# Exploring substitutions in a minibinder against a DUF6915 domain-containing protein

The starting design was a helical minibinder of 78 residues, and its target was a DUF6915 domain-containing protein. Every structure and outcome described here was predicted by computer, and none was measured.

Target sequence: MAQSWKHAEASARHFGGVPEDYIAIHEWIDQFKNVVGDVTHRQYLHHSSGPWMAQEVFGRTIRNSAGKQIVVRDIAENHITEDLGWIPSPADWSACLTCKVWMGGKRNKFIGREELLKSSLPHPNKSRKEVE

Starting binder: SLPERISELIIIFPQLFTLFNMDKSEENIFKLFFKAFIKTDGDEDKAFEKLEKDYGVKPDSVERFRTLFRIAEAFLNQ

Predicted starting complex, target first:
Amino acid sequence: MAQSWKHAEASARHFGGVPEDYIAIHEWIDQFKNVVGDVTHRQYLHHSSGPWMAQEVFGRTIRNSAGKQIVVRDIAENHITEDLGWIPSPADWSACLTCKVWMGGKRNKFIGREELLKSSLPHPNKSRKEVE
Amino acid sequence: SLPERISELIIIFPQLFTLFNMDKSEENIFKLFFKAFIKTDGDEDKAFEKLEKDYGVKPDSVERFRTLFRIAEAFLNQ
């Protein structure tokens, strides 16, 4: 598993400049590592929408110390590919992860789409449990 | 702070997929909301307005997204 600095070194090798040009972006992509404490922290930003979000935060491009404009999406996609070998979609993550009681503390309970819809959709002429 | 609020917004994103099996259209609305949220300095109400007024998201789609977003937010907060 690469640390954020190792990703920054790889960016410098690939795009030029120095690792310091890239470290803030790579630390941002890995920001949930200290909250979750295992590799599942990657579900939050290591997906196909994560690089787009990085561009909204850091801008479309950055200028490295060598004077080159580097597309932020490309930096972020390299990070994900270096970690996972491919760029999963958010749906790919959802299909691989299931809610377990221990994952959520106060949110240990899995609430399915059907249960949430029942609580949100009162039916005046029938029980509000299900739409039926 | 805005950076912390952005992080909280990012946590909601995968929960929307886990809880609601979002399609591509709903994913794109979230991405526009993420942009709007940053542009409005973390003001959710203004970000929802921006979806319709500035990004052309249809009112029914904004209201559906708002409903899903509020449920996911409530789930994460209790």

The binder met the target with its first two helices. On helix 1, I10, I11 and P14 covered a hydrophobic patch formed by target W28, F32, Y44 and L45, while binder F13 and F17 rested against target P90. Helix 2 laid F30, K31, F34, K35 and I38 along the target helix bearing S49, W52, M53, E56 and V57. Each candidate was made from, and compared with, the best design so far, called the template.

## 1. F13Y

Binder F13, on helix 1, lay against target H47, S49, M53 and P90. With tyrosine there, predicted affinity was lower, and the substitution was dropped. Y13 kept those neighbours and hydrogen-bonded to target S49, but the binder shifted and its F34 left target W52. Accommodating the hydroxyl may have cost more than the bond returned.

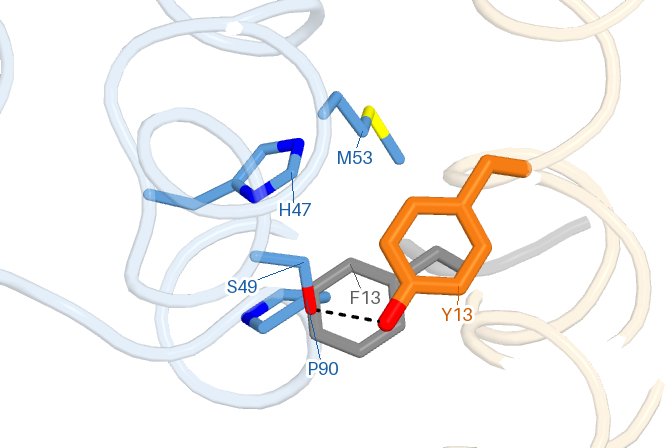
F13Y beside target H47, S49, M53 and P90, with the old side chain gray, the new one orange and target residues blue. The close-ups each come from a single predicted structure, whose polar contacts are dashed; a bond that most other predictions lack is treated as absent in the text.

## 2. R64Y

R64, on binder helix 4, had no steady partner on the target. Tyrosine left the modelled interaction about as strong, and the template stayed. Although the pose moved, Y64 also made no lasting contact, which probably explains why trading a charge for a ring mattered little.

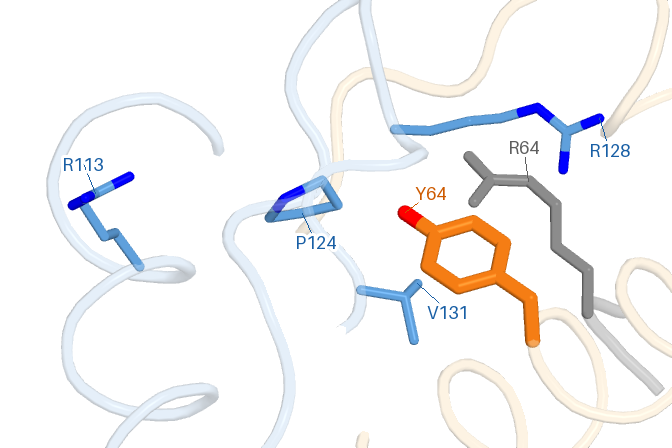
R64Y, shown with target R113, P124, R128 and V131.

## 3. E27D and F75L

On binder helix 2, E27 hydrogen-bonded to target S49 and leaned on P90; binder F75, on helix 4, had no stable contact. This candidate was a poorer predicted binder and was set aside. D27 kept the hydrogen bond but lost P90, L75 grazed target N125, and binder F34 lost target W52. Aspartate's shorter reach may have hurt, but neither substitution was tested alone.

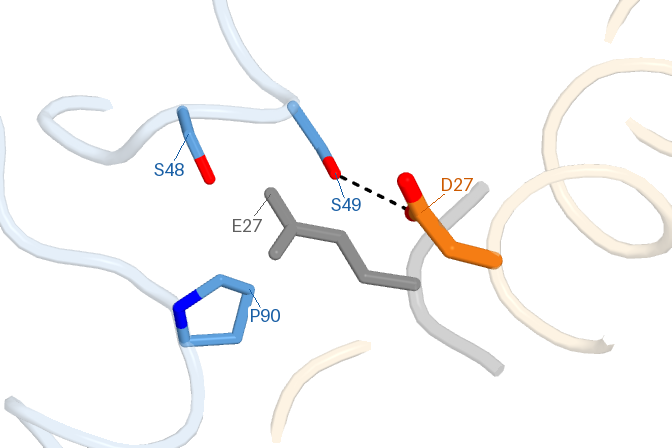
E27D beside target S48, S49 and P90.

## 4. L19W

L19, late in binder helix 1, rested on target L116. The modelled interaction got weaker with tryptophan, so leucine stayed. In the shifted pose W19 found no steady partner, suggesting that the bulky indole could not use the spot that leucine had occupied.

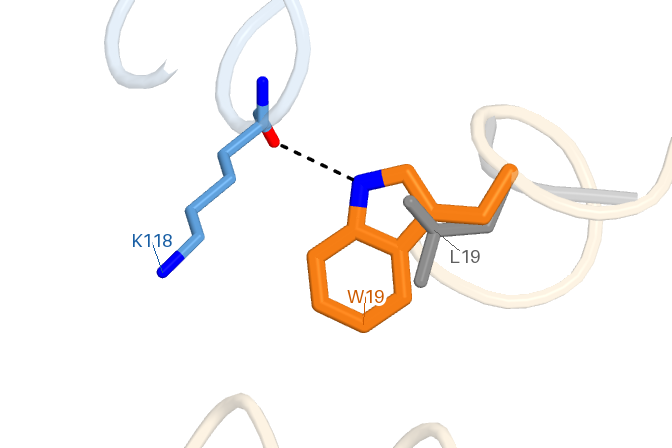
L19W with target K118, the old binder overlaid on the new pose.

## 5. F17H and I71Q

Binder F17, on helix 1, touched target P90 and made a backbone hydrogen bond to target S94. I71, on binder helix 4, did not engage the target. Predicted affinity was higher with the pair, which entered the template. H17 still touched P90 but lost the hydrogen bond, and Q71 gained no contact. Both substitutions added polarity, but the contacts neither explain the gain nor show which was responsible.

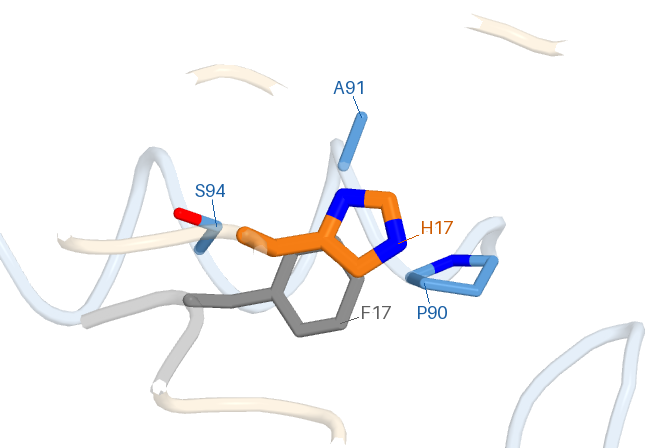
F17H beside target P90, A91 and S94.

## 6. K31M

K31, on binder helix 2, lay across target S49 and W52. Methionine made a better predicted binder and was carried forward. M31 settled against target W52 and M53, while binder E27 lost its hydrogen bond to target S49. A flexible, uncharged chain probably suited these hydrophobic neighbours better than one ending in a charged amine.

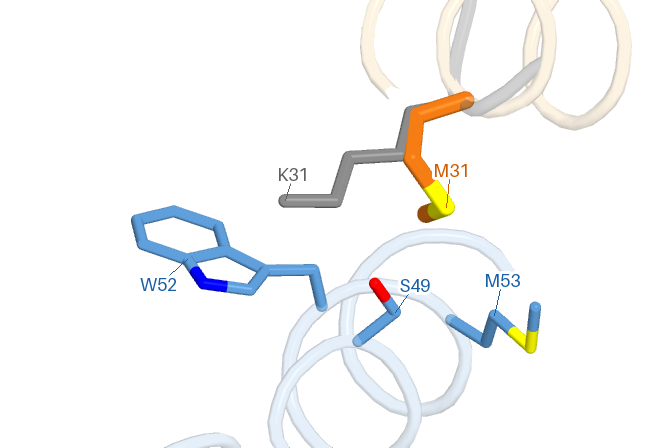
K31M with target S49, W52 and M53, the old binder overlaid on the new pose.

## 7. R64Y

The helix 4 substitution was repeated on the updated template, where binder R64 still lacked a target partner. Predicted affinity was essentially unchanged, and arginine remained. Y64 again formed no steady contact, consistent with a position outside the interface.

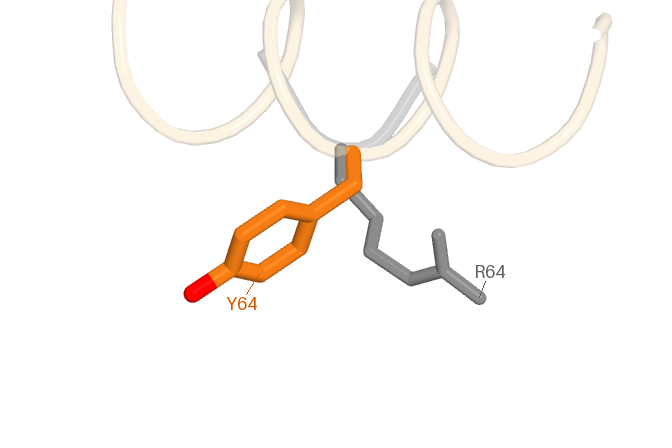
R64Y, with no target residue near enough to draw.

## 8. N21V

N21 sat in the loop between the binder's first two helices, without a stable target contact. The valine candidate was a comparable predicted binder and was not adopted. V21 engaged nothing on the target either, so its hydrophobic surface apparently went unused.

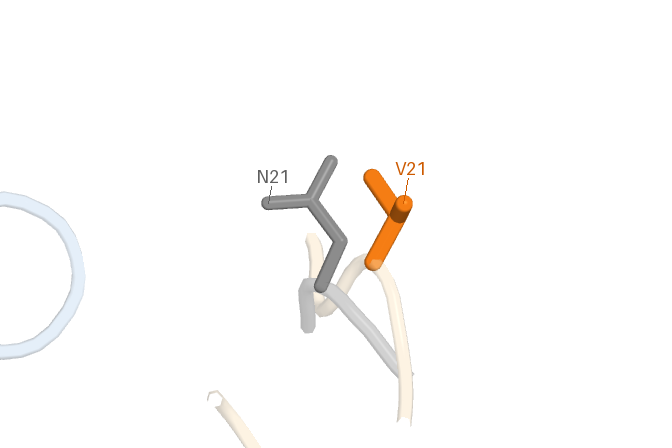
N21V, with the old binder overlaid on the new pose and no target residue within drawing range.

## 9. N21G

The same loop asparagine, with no target contact to lose, was replaced by glycine. The modelled interaction held about level, leaving the template as it was. G21 had no steady partner. Valine restricts a backbone and glycine frees it, so tolerance of both suggests that this position placed few demands on its residue.

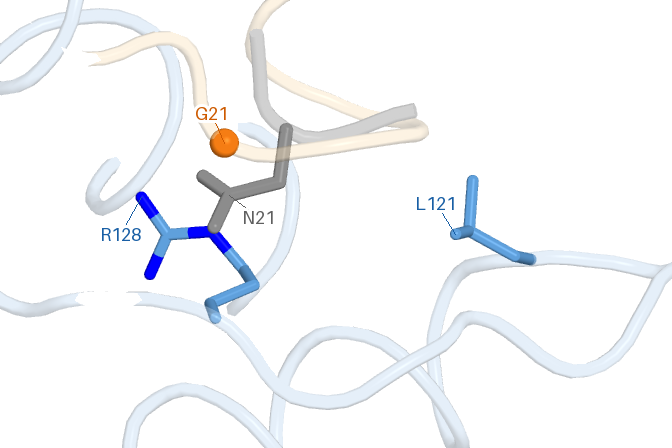
N21G, shown with target L121 and R128.

## 10. F30W and I38S

On binder helix 2, F30 touched target M53, and I38 covered target E56 and V57. Predicted affinity was far lower, and both substitutions were discarded. W30 still met M53, whereas S38 lost V57 and only brushed E56. Losing isoleucine's hydrophobic bulk is a plausible cause, although the larger ring at position 30 may have contributed.

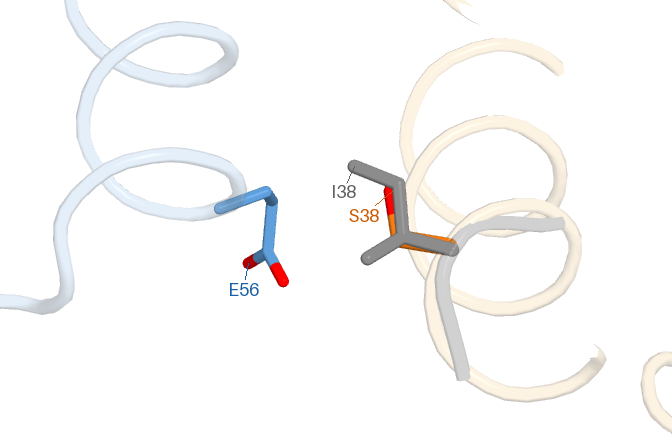
I38S with target E56, the old binder overlaid on the new pose.

## 11. M31F

Binder M31 lay against target W52 and M53. Phenylalanine weakened the modelled interaction, so the template kept methionine. F31 retained both partners and reached target E56, but binder F13 lost target S49 as the pose shifted. Hydrophobicity alone seemed insufficient here: a rigid ring may have fitted less comfortably than a chain able to bend.

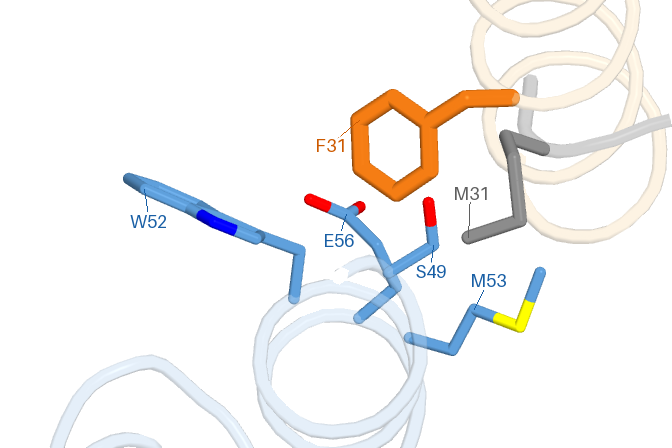
M31F beside target S49, W52, M53 and E56.

## 12. F13E and F34E

Binder F13 contacted target H47, S49, M53 and P90, while F34, on binder helix 2, covered target M53, E56 and V57. The double glutamate was a far poorer predicted binder and was rejected. It could not be placed reliably on the target, so its contacts are unknown. Replacing aromatic packing with negative charge, partly beside acidic E56, was probably costly, though the two effects cannot be separated.

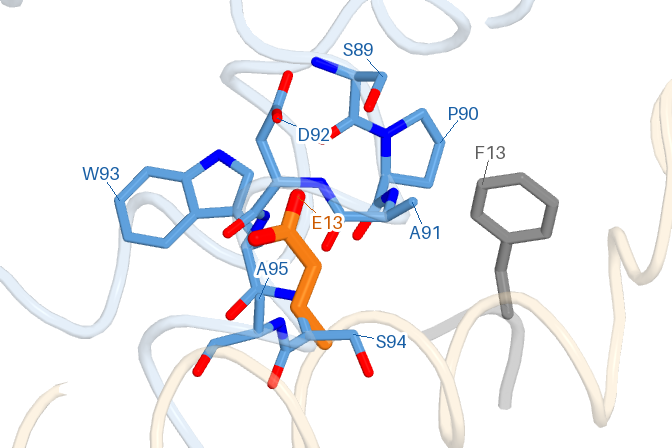
F13E overlaid on the earlier design's pose, with target residues S89 through A95.

## 13. F34W

Here binder F34, with its partners M53, E56 and V57 on the target, was changed alone. Tryptophan made the modelled interaction much weaker and was not kept. W34 retained those partners, added target W28 and hydrogen-bonded to the backbone of M53, but the binder adopted a different pose. The larger ring probably did not fit the original arrangement, and its local gains did not compensate.

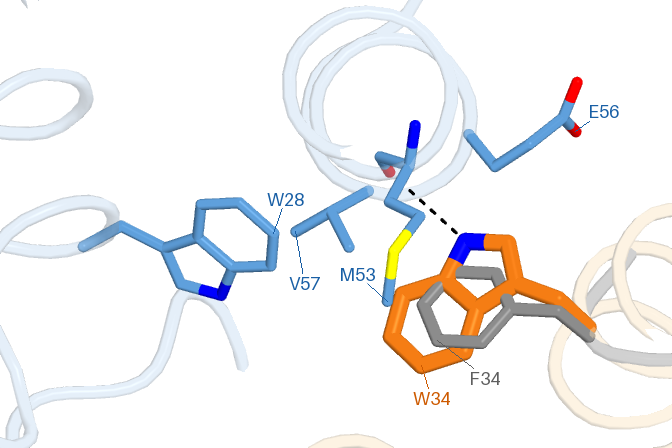
F34W with target W28, M53, E56 and V57, the old binder overlaid on the new pose.

## 14. P14M

P14, within binder helix 1, touched target Y44. With methionine, predicted affinity was higher, and this candidate became the template. M14 kept Y44 and extended to target P90, although binder F30 lost target M53. The longer chain may have helped by bridging hydrophobic surfaces. Removing proline, which cannot donate a backbone hydrogen bond, may also have steadied the helix.

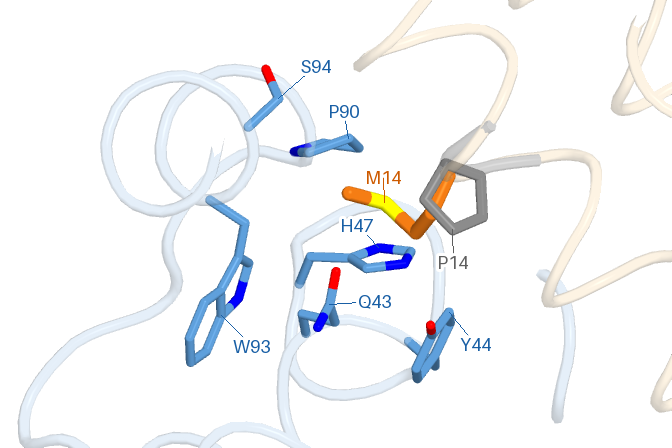
P14M with target Q43, Y44, H47, P90, W93 and S94, the old binder overlaid on the new pose.

## 15. F34H

In the new template, binder F34 still rested on target M53, E56 and V57. Histidine gave a much poorer predicted binder, and phenylalanine stayed. The smaller, more polar H34 held M53 and E56 but lost V57. Together with the tryptophan result, this suggests that the site selected for both the size and the nonpolar character of a phenyl ring.

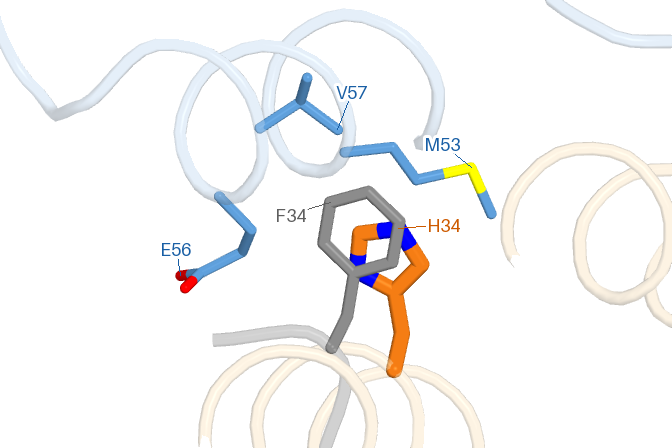
F34H beside target M53, E56 and V57.

## 16. Q15M

Q15, on binder helix 1, leaned on target F110. Methionine made little difference to predicted affinity and was not retained. M15 had no lasting contact, while binder T18 gained a hydrogen bond to target S94. The loss and the gain may have offset each other.

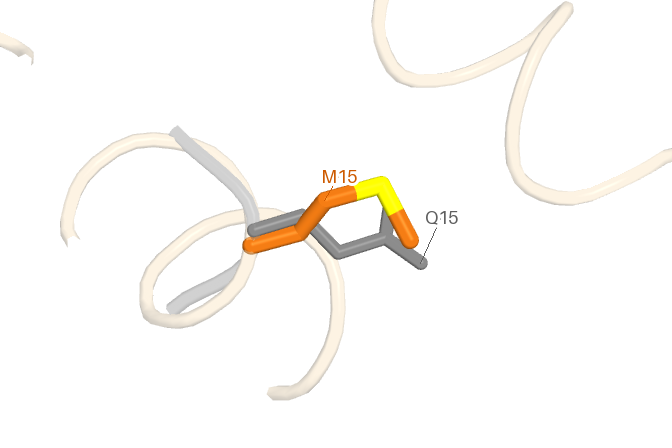
Q15M, with the old binder overlaid on the new pose and no target residue close enough to show.

## 17. E27L

By this stage binder E27, on helix 2, only grazed target S49 and P90. The modelled interaction got weaker with leucine, so glutamate remained. L27 kept just a glancing contact with S49. Such faint contacts explain little; glutamate's combination of length and charge may have mattered, since the candidate carrying aspartate had also fallen behind.

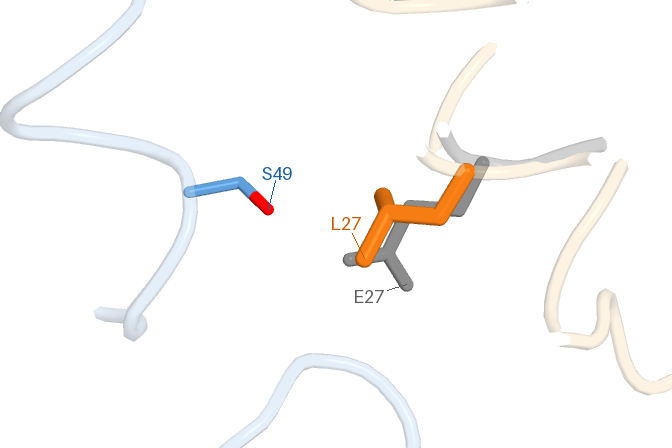
E27L with target S49, the old binder overlaid on the new pose.

## 18. S7A

S7, on binder helix 1, hydrogen-bonded to target Q31 and touched F32. The alanine candidate was about as good a predicted binder, and the template was unchanged. A7 lost the bond, kept F32 and met target L116, while binder I6 reached target V57. The added nonpolar packing may have made up for the missing hydroxyl.

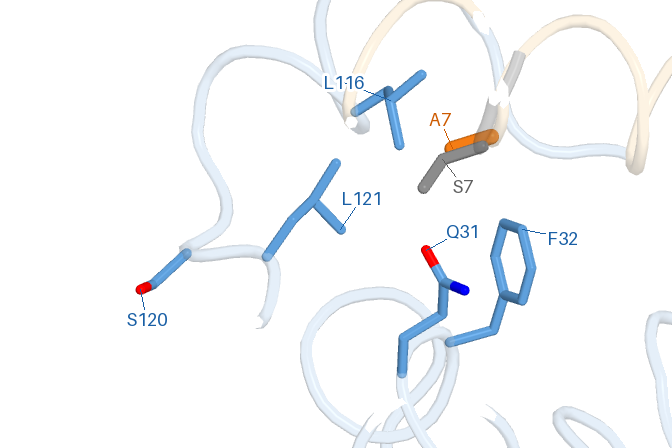
S7A beside target Q31, F32, L116, S120 and L121.

## 19. L76M

L76, on binder helix 4, lay against target G112, and its backbone hydrogen-bonded to that of target R113. Predicted affinity hardly moved with methionine, and leucine was retained. M76 preserved neither interaction, suggesting that this attachment near the binder's end contributed little.

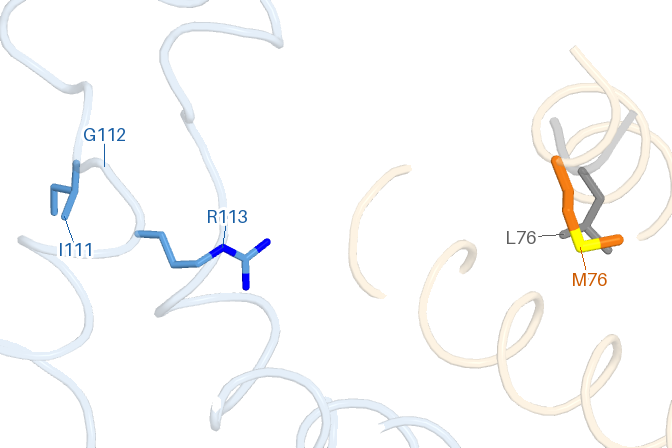
L76M beside target I111, G112 and R113.

## The resulting design

The best design was candidate 14, carrying P14M, F17H, K31M and I71Q. It was a far better predicted binder than the starting design, and its interface was modelled with confidence.

Final binder: SLPERISELIIIFMQLHTLFNMDKSEENIFMLFFKAFIKTDGDEDKAFEKLEKDYGVKPDSVERFRTLFRQAEAFLNQ

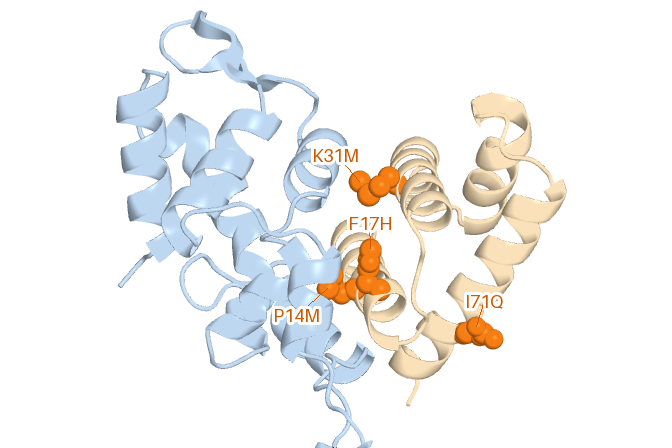
The whole final complex, with the target pale blue, the binder pale orange and side chains that differ from the start as orange spheres.

## What this target wants from a binder

The predictions favored a largely hydrophobic interface on two binder helices. On helix 2, position 34 was best served by phenylalanine against target M53, E56 and V57, and position 31 by flexible methionine against target W52 and M53. On helix 1, they favored phenylalanine at 13 and methionine at 14, both reaching target P90. Binder I10 and I11 covered the patch around target F32 and Y44 but were never varied.

Keeping binder L19 and E27 was also favored. Support for keeping binder F30 and I38, and for introducing H17 and Q71, came only from paired substitutions. Binder positions 7, 15, 21, 64 and 76 tolerated the changes tried.

The predictions argued against glutamates at 13 and 34 together, a larger or more polar ring at 34, tyrosine at 13, tryptophan at 19 and phenylalanine in place of methionine at 31. An extra contact or hydrogen bond did not reliably raise predicted affinity, so each is best judged alongside what happens to the rest of the interface.